# Antibody replacements against a DUF3127 domain-containing protein

The target was a DUF3127 domain-containing protein from Bacteroidota.

Target sequence: METTAKLKKIFPIVTGQGKNGTWKKQELLFEIGGQYPKSLFGAIWGDKVDTTLLKEGNTLRLFFDIESREFNGRWYTDVKIWKLEPETGSTSSPLQDSPPVSDVAPDDLGYDPMDPLPF

Starting antibody Fv, with each chain numbered sequentially: VH: QVQLVQSGAEVKKPGASVKLSCKASGFISRYNLISWVRQAPGQGLEWMGEIDLNSGGTNYAQKFQGRVTITADTSTSTAYMELSSLRSEDTAVYYCARLQIYFYADSSHPDGVYFDSWGQGTLVTVSS VL: DIQMTQSPSSLSASVGDKVTITCHASQGISDQLAWYQQKPGKAPKPLIYASDILLSGVPSRFSGGGSGADYTLTISSLQPEDFATYYCQQLYNLPYTFGQGTKVEIK

In silico complex, binder last:
């Protein structure tokens, strides 16, 4: 899956031990959607993703998978980012202010605790 | 950095109820489970129950079922715990704590679960 | 409910000593165990999750171990700031029960 999103917040890198060695995760808060912005909370795992593009305020093309896992009667959905690219779709037609891909569906509602308004 | 700020100390008589608050601020992920944990003087920690701040879903320890009610106001990111029919044995410091859950890419169960943020605690004294 | 039993309930030790605290669960908990440090008048502070994974900022003298139903917290060389009460907690099944605590005191 892919979408264009604005990077709002970069969270600290978290490391831990798993059965297959050390894991590393960095959580990221994005804003998606043009006219009605929504939050997208995702993560990068390990060192597979180029992090040189991670600057708050950057608009990026995100490439991600979605996975849900159950624990004690609750479902936990993760947005797993496997690729980042610079914004390549920022060039618009002369009369448009929004991205041409209007059918990009927002995933689960992420939220920013300092911003209680959802999209 | 989630911060949990609790309401102030309470003094109650046996048979009364108390309602405590716990306001979450800072970043709150989609995994916003707040637990209430109490500690009687000189005693250990006792898990009472939890609430999902987003959905309002709750779970309670059986010991407190019927006396504890945990609620949330999602617009203010605040959890509440009400304990009814108070007795002297309910004299304790009451903490709220946020549950952190880690899943790494290939696991079907969490790689780690723990309480990563704790409120400052609220003393409830029950005396006649 | 899963019962968590810590041993010892208290111990006295000197700076530089090695300390081991054990935690026994009434059933297997698949390494879903956390350790907390609590100082008087303060909320508990997480040290270790998943039985043996140190949290960021926790000194390397702390280590966790064990599996199944039996777990340990070890402090390889006690420092003055380590005199506190330590709790284990299982997070395998609801309710998320704690051990009764182990108080580590100055000898």
């Amino acid at each position: 899956m892919e979408t264009t999103a604005k990077l709002k917040k970069i969270f600290p890198i978290v490391t831990g031990q798993g059965k297959n060695g050390t894991w590393k995760k960095q959580e990221l808060l994005f804003e998606i959607g043009g006219q009605y912005p929504k939050s997208l909370f995702g993560a990068i795992w390990g060192d597979k993703v180029d992090t040189t593009l991670l600057k708050e305020g950057n608009t990026l093309r995100l490439f991600f998978d979605i996975e849900s896992r159950e624990f004690n009667g609750r479902w936990y959905t993760d947005v797993k980012i496997w690729k980042l690219e610079p914004e390549t779709g920022s060039t618009s037609s002369p009369l448009q202010d929004s991205p041409p891909v209007s059918d990009v569906a927002p995933d689960d509602l992420g939220y920013d605790p300092m911003d209680p308004l959802p999209f | 950095q989630v911060q949990l700020v609790q309401s102030g100390a309470e003094v109650k008589k046996p048979g009364a109820s108390v309602k405590l608050s716990c306001k979450a601020s800072g970043f709150i992920s989609r995994y916003n489970l707040i637990s209430w944990v109490r500690q009687a003087p000189g005693q250990g920690l006792e898990w009472m129950g939890e609430i999902d701040l987003n959905s309002g879903g709750t779970n309670y320890a059986q010991k407190f079922q019927g006396r504890v009610t945990i609620t949330a106001d999602t617009s203010t990111s605040t959890a509440y715990m009400e304990l009814s029919s108070l007795r002297s044995e309910d004299t304790a410091v009451y903490y709220c704590a946020r549950l952190q859950i880690y899943f790494y890419a290939d696991s079907s169960h969490p790689d780690g679960v723990y309480f990563d943020s704790w409120g400052q605690g609220t003393l409830v004294t029950v005396s006649s | 409910d899963i019962q968590m039993t810590q041993s010892p309930s208290s111990l006295s030790a000197s700076v530089g000593d090695k300390v081991t605290i054990t935690c026994h669960a009434s059933q297997g908990i698949s390494d879903q165990l956390a350790w907390y440090q609590q100082k008087p008048g303060k909320a508990p502070k997480p040290l270790i999750y998943a039985s043996d994974i140190l949290l960021s900022g926790v000194p390397s003298r702390f280590s966790g171990g064990g599996s199944g139903a039996d777990y340990t917290l070890t402090i390889s060389s006690l420092q003055p700031e380590d005199f506190a009460t330590y709790y284990c907690q299982q997070l395998y099944n609801l309710p998320y029960t704690f051990g009764q605590g182990t108080k580590v005191e100055i000898k």

All structures and binding effects were computed rather than measured, with a model's score for the interface deciding each comparison.

## Mutant 1

Heavy Phe27Leu altered a CDR-H1 ring lying against target Phe11 and Phe41, while heavy Asp111Met changed a CDR-H3 residue with no stable partner. Predicted binding was essentially unchanged, and the starting design remained the baseline. In a shifted pose, Leu27 lost both contacts and Met111 reached target Phe71, so loss and gain may have cancelled.

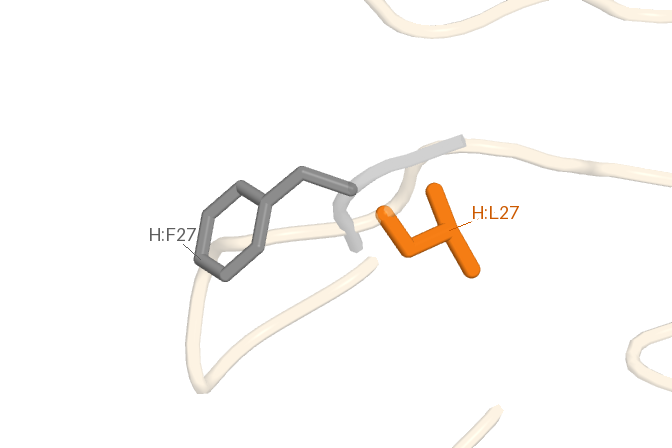
Heavy Phe27Leu, with the old binder overlaid on the new pose, the old side chain gray, the new one orange and no target residue (blue elsewhere) near enough to draw. Dashes in these pictures mark polar contacts in a single prediction; the discussion ignores those that don't recur across predictions.

## Mutant 2

Heavy Ile101Phe and Val113Glu replaced CDR-H3 residues touching target Tyr76 and Phe71, respectively. The mutant was inferior by the score. No reliable pose emerged, so any explanation is tentative, but a bulkier ring or a carboxylate might fit poorly against these aromatics.

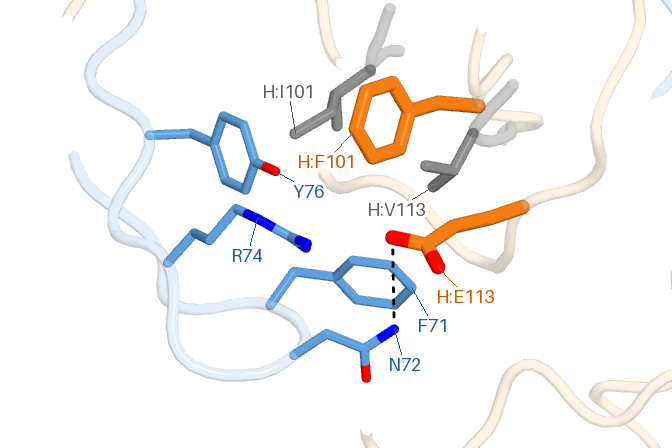
Heavy Ile101Phe and Val113Glu beside target Phe71, Asn72, Arg74 and Tyr76.

## Mutant 3

Heavy Ala105Pro came with light Leu91Ser. The alanine had grazed target Glu67, Arg69 and Lys80, and the leucine target Phe71. The score was about level, leaving the baseline in place. Pro105 settled against target Trp45, but the pose moved and heavy Leu33 left target Tyr76, perhaps offsetting that gain.

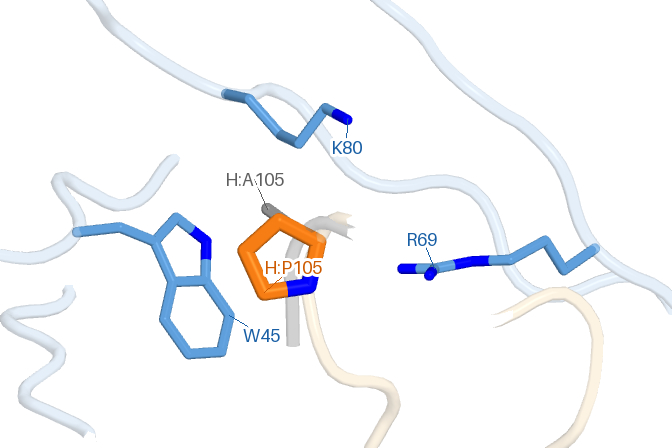
Heavy Ala105Pro near target Trp45, Arg69 and Lys80.

## Mutant 4

This mutant combined heavy Ile28Leu, heavy Tyr102Phe and light Gln32Tyr. Only Tyr102 had a steady partner, target Trp23. Predicted binding was stronger, and all three entered the baseline. With the pose shifted, Phe102 met Met114 and Asp115 in the target's tail, Leu28 stayed unengaged, and light Tyr32 lay against target Phe71. That added aromatic contact is a plausible contributor, though it was not isolated.

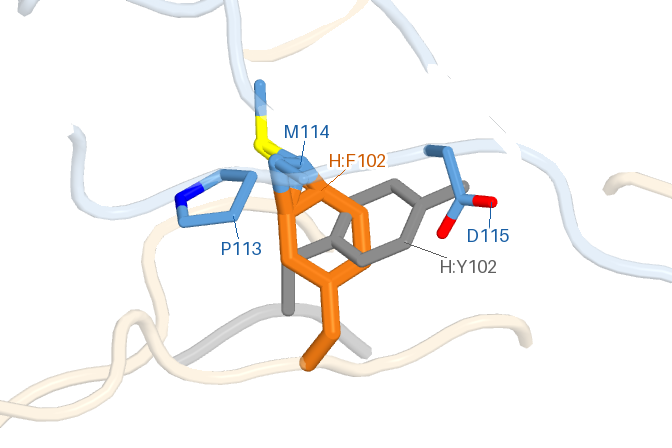
Heavy Tyr102Phe near target Pro113, Met114 and Asp115, with the old binder overlaid on the new pose.

## Mutant 5

Heavy Leu28Ile reverted an unengaged residue, and heavy Ala105Pro changed one whose backbone now hydrogen-bonded to target Lys80. The pair was predicted to boost binding and was carried forward. The pose adjusted, with Ile28 still free and Pro105 keeping the bond while covering target Trp45. Proline may also stiffen the loop, although mutant 3 suggests that any benefit depends on context.

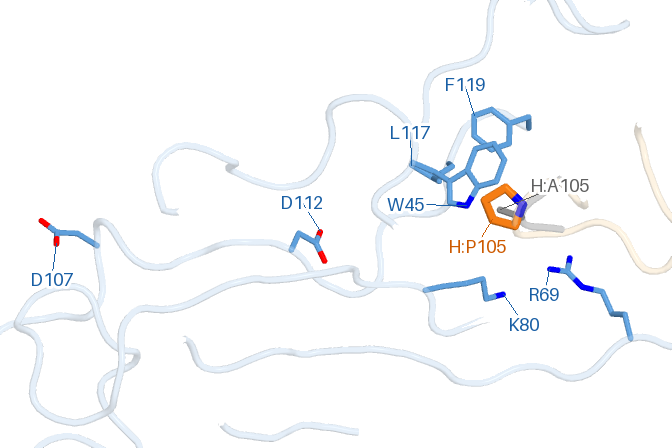
Heavy Ala105Pro with target Trp45, Arg69, Lys80 and nearby tail residues.

## Mutant 6

Heavy Arg30Phe replaced a residue that leaned on target Phe41 and formed a salt bridge with target Asp78. Heavy Asp106Phe changed one without steady contacts. This design was inferior by the score. Phe30 kept only the Phe41 contact, and Phe106 merely brushed a charged patch. Heavy Phe27 left target Phe11, and backbone bonds to target Arg74 and Lys80 disappeared, suggesting that the added bulk disturbed neighbouring contacts.

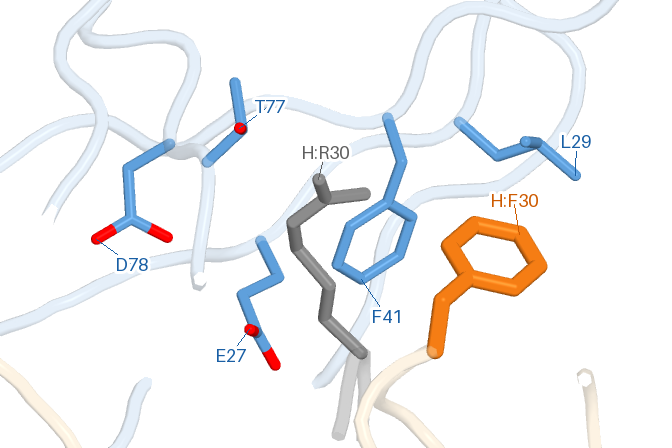
Heavy Arg30Phe among target Glu27, Leu29, Phe41, Thr77 and Asp78.

## Mutant 7

Heavy Pro105Ala and light Tyr32Asn altered the residues contacting target Trp45 and Lys80, and target Phe71, respectively. Predicted binding weakened. In the shifted pose, Ala105 still touched Trp45 but lost the Lys80 bond, while Asn32 found no partner. Either loss could account for the decline.

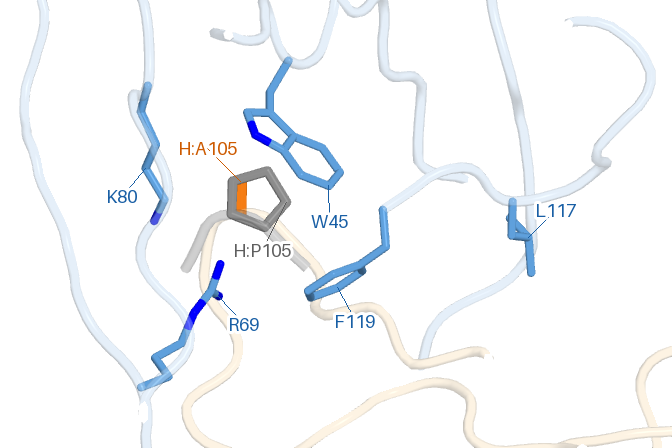
Heavy Pro105Ala near target Trp45, Arg69 and Lys80.

## Mutant 8

Heavy Asn59Glu changed a CDR-H2 residue skimming target Arg74, and heavy Phe103Val a ring resting on target Arg69 and Tyr76. Together they were predicted to diminish binding sharply. Glu59 formed no salt bridge, Val103 traded Tyr76 for target Asp78, and heavy Pro110 left target Phe71. Valine was probably too small to replace the ring's broad surface.

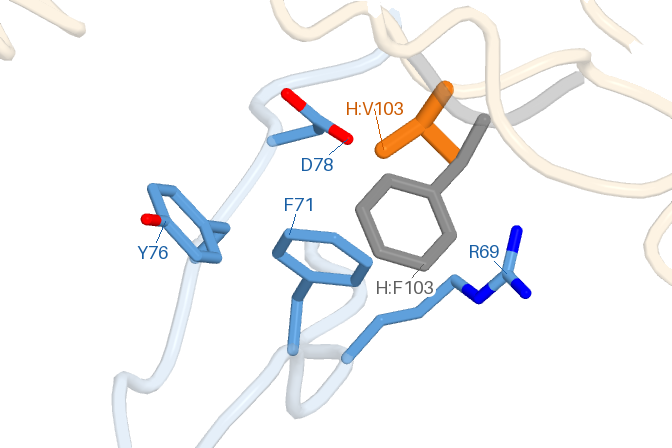
Heavy Phe103Val beside target Arg69, Phe71, Tyr76 and Asp78.

## Mutant 9

Heavy Pro105Tyr was paired with light Tyr32Glu, again at the sites facing target Trp45 and Lys80, and target Phe71. The result was far inferior by the score. Tyr105 kept its contacts and added target Lys48, but Glu32 lost Phe71. The pose moved, breaking heavy-chain contacts with target Arg74, Tyr76 and Thr77. Extra local packing apparently could not compensate.

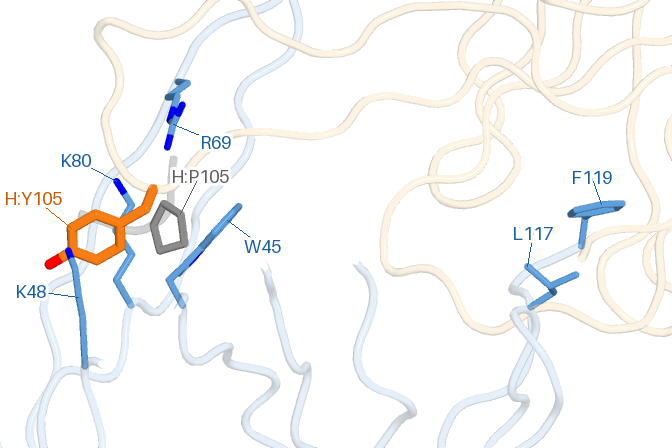
Heavy Pro105Tyr with target Trp45, Lys48, Arg69 and Lys80.

## Mutant 10

Heavy Ile101Glu replaced a side chain touching target Phe71 and Tyr76. Light Tyr49Phe removed a framework hydroxyl from a residue hydrogen-bonded to the backbone of target Gln17. Predicted binding was much weaker. The pose changed, with Glu101 hydrogen-bonding to Tyr76 but leaving Phe71, and Phe49 exchanging its bond for contact with target Trp23. Bonds to target Arg69, Arg74 and Asp78 also vanished. A charge was probably costly in this aromatic setting.

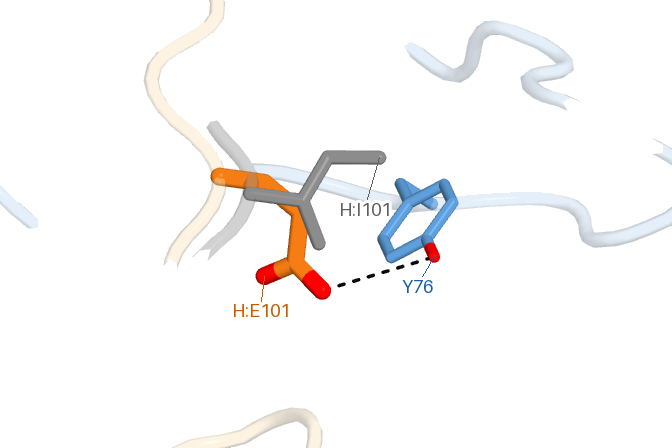
Heavy Ile101Glu beside target Tyr76, with the old binder overlaid on the new pose.

## Mutant 11

Heavy Tyr104Phe altered a ring against target Trp23 and Trp45, at a position whose backbone bonded to target Arg69. Light Leu54Tyr changed a CDR-L2 residue only just reaching target Gln17. The mutant proved superior by the score and became the baseline. Phe104 kept those contacts and added target Asp115 and Pro116, while Tyr54 stayed peripheral. A wholly nonpolar ring may suit the tryptophans better.

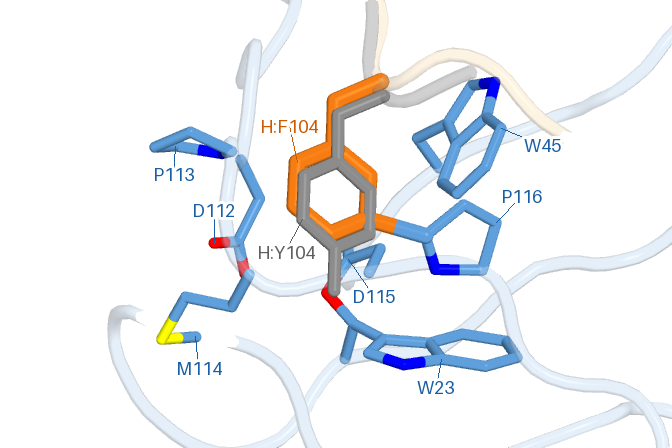
Heavy Tyr104Phe with target Trp23, Trp45 and the tail from Asp112 to Pro116.

## Mutant 12

Heavy Phe102Arg and Phe103Leu replaced rings touching target Leu117, and target Arg69 and Tyr76, respectively. They were predicted to diminish binding greatly. In a shifted pose, Arg102 reached target Trp23 and Trp45 but brought its positive charge close to target Lys25. Leu103 kept its partners and added target Phe71, yet the loop lost backbone bonds to target Arg69 and Lys80. Repulsion and the loss of flat aromatic surface may both have contributed.

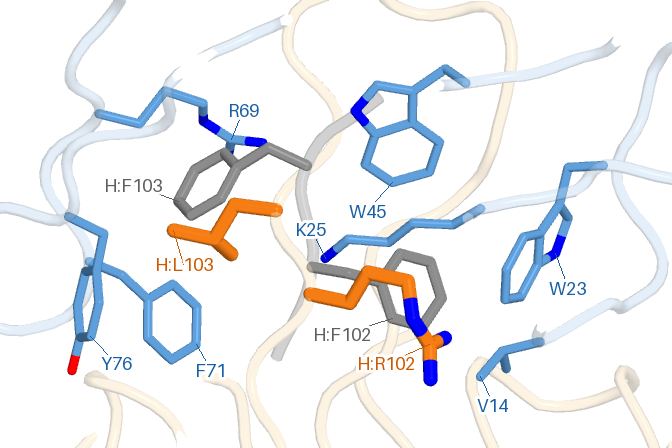
Heavy Phe102Arg and Phe103Leu among target Trp23, Lys25, Trp45, Arg69, Phe71 and Tyr76.

## Mutant 13

Heavy Arg30Thr, Phe104Tyr and Pro105Ala came together. Arg30 had contacted target Phe41 and Asp78, while the other two shared target Trp45, with Phe104 also touching Trp23 and the tail. Predicted binding came out weaker. Thr30 made only glancing contacts, Tyr104 gained a hydrogen bond to Trp23 but lost the tail, and Ala105 left Trp45. Reduced nonpolar packing is a likely reason.

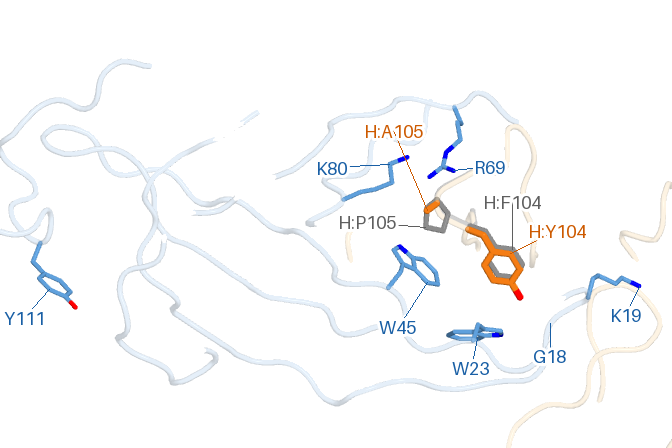
Heavy Phe104Tyr and Pro105Ala near target Lys19, Trp23, Trp45, Arg69 and Lys80.

## Mutant 14

The replacements were heavy Gly57His, Asp106Leu and Tyr114Ala. The Gly57 backbone had bonded to target Arg74, Asp106 was unengaged, and Tyr114 grazed target Pro118. By the score, this mutant was markedly inferior. His57 lost the bond, neither Leu106 nor Ala114 engaged the target, and light-chain contacts rearranged as the pose moved. Altered loop shapes may be responsible, but the contacts do not identify a single cause.

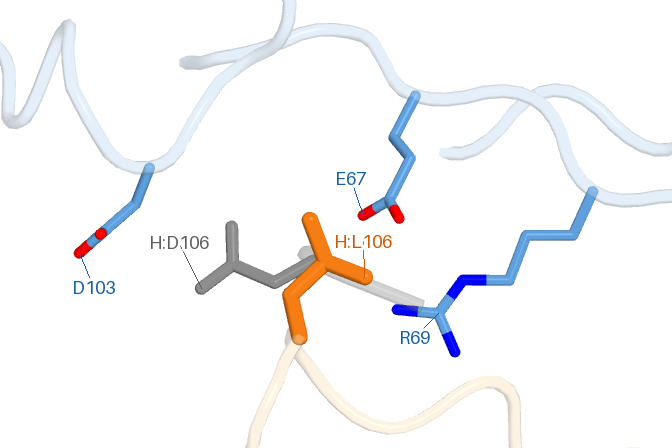
Heavy Asp106Leu near target Glu67, Arg69 and Asp103, with the old binder overlaid on the new pose.

## Mutant 15

Heavy Arg30Ala shortened the side chain contacting target Phe41 and Asp78, and heavy Gln100Met changed a CDR-H3 residue with no stable partner. Predicted binding strengthened, and both were kept. Ala30 retained Phe41 without the salt bridge, and Met100 remained unengaged. In the shifted pose, heavy Ile28 gained target Phe11, heavy Leu33 regained target Tyr76, and light Leu94 met target Asn72. Alanine may have allowed closer seating, though methionine could have acted indirectly.

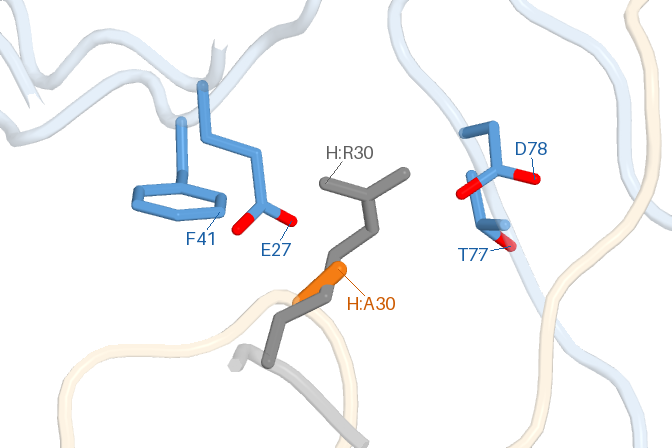
Heavy Arg30Ala beside target Glu27, Phe41, Thr77 and Asp78.

## What the predictions favor

Mutant 15 was the best overall, with a confidently modelled interface and much stronger predicted binding than the start. It carried heavy Arg30Ala, Gln100Met, Tyr102Phe, Phe104Tyr's reverse (Tyr104Phe) and Ala105Pro, plus light Gln32Tyr and Leu54Tyr.

Final sequence: VH: QVQLVQSGAEVKKPGASVKLSCKASGFISAYNLISWVRQAPGQGLEWMGEIDLNSGGTNYAQKFQGRVTITADTSTSTAYMELSSLRSEDTAVYYCARLMIFFFPDSSHPDGVYFDSWGQGTLVTVSS VL: DIQMTQSPSSLSASVGDKVTITCHASQGISDYLAWYQQKPGKAPKPLIYASDIYLSGVPSRFSGGGSGADYTLTISSLQPEDFATYYCQQLYNLPYTFGQGTKVEIK

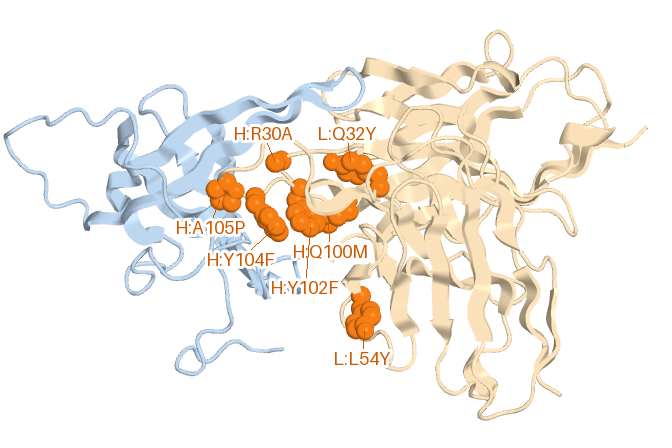
The final complex, with the target pale blue, the binder pale orange and side chains differing from the start as orange spheres.

The predictions favored nonpolar cover for the aromatics on the target's strands. Heavy Phe102, Phe104 and Pro105 covered target Trp23 and Trp45, and heavy Phe103 lay on target Arg69 and Tyr76. Heavy Ile101, Pro110 and Val113 joined light Tyr32 around target Phe71. Heavy Ile28 and a small residue at heavy 30 suited the patch formed by target Phe11 and Phe41.

Polar contacts framed this core. Heavy Glu50 and Asp52 paired with target Arg74, and light Asp52 with target Lys19. Heavy Tyr31 bonded to target Asp78, light Tyr96 to target Asn72, and the CDR-H3 backbone to target Arg69 and Lys80.

Since replacements were always combined, the cautions are inferences. The predictions argued against charges at heavy 101, 102 and 113, non-aromatic residues at heavy 103 or light 32, and large new side chains at heavy 57, 105 or 106.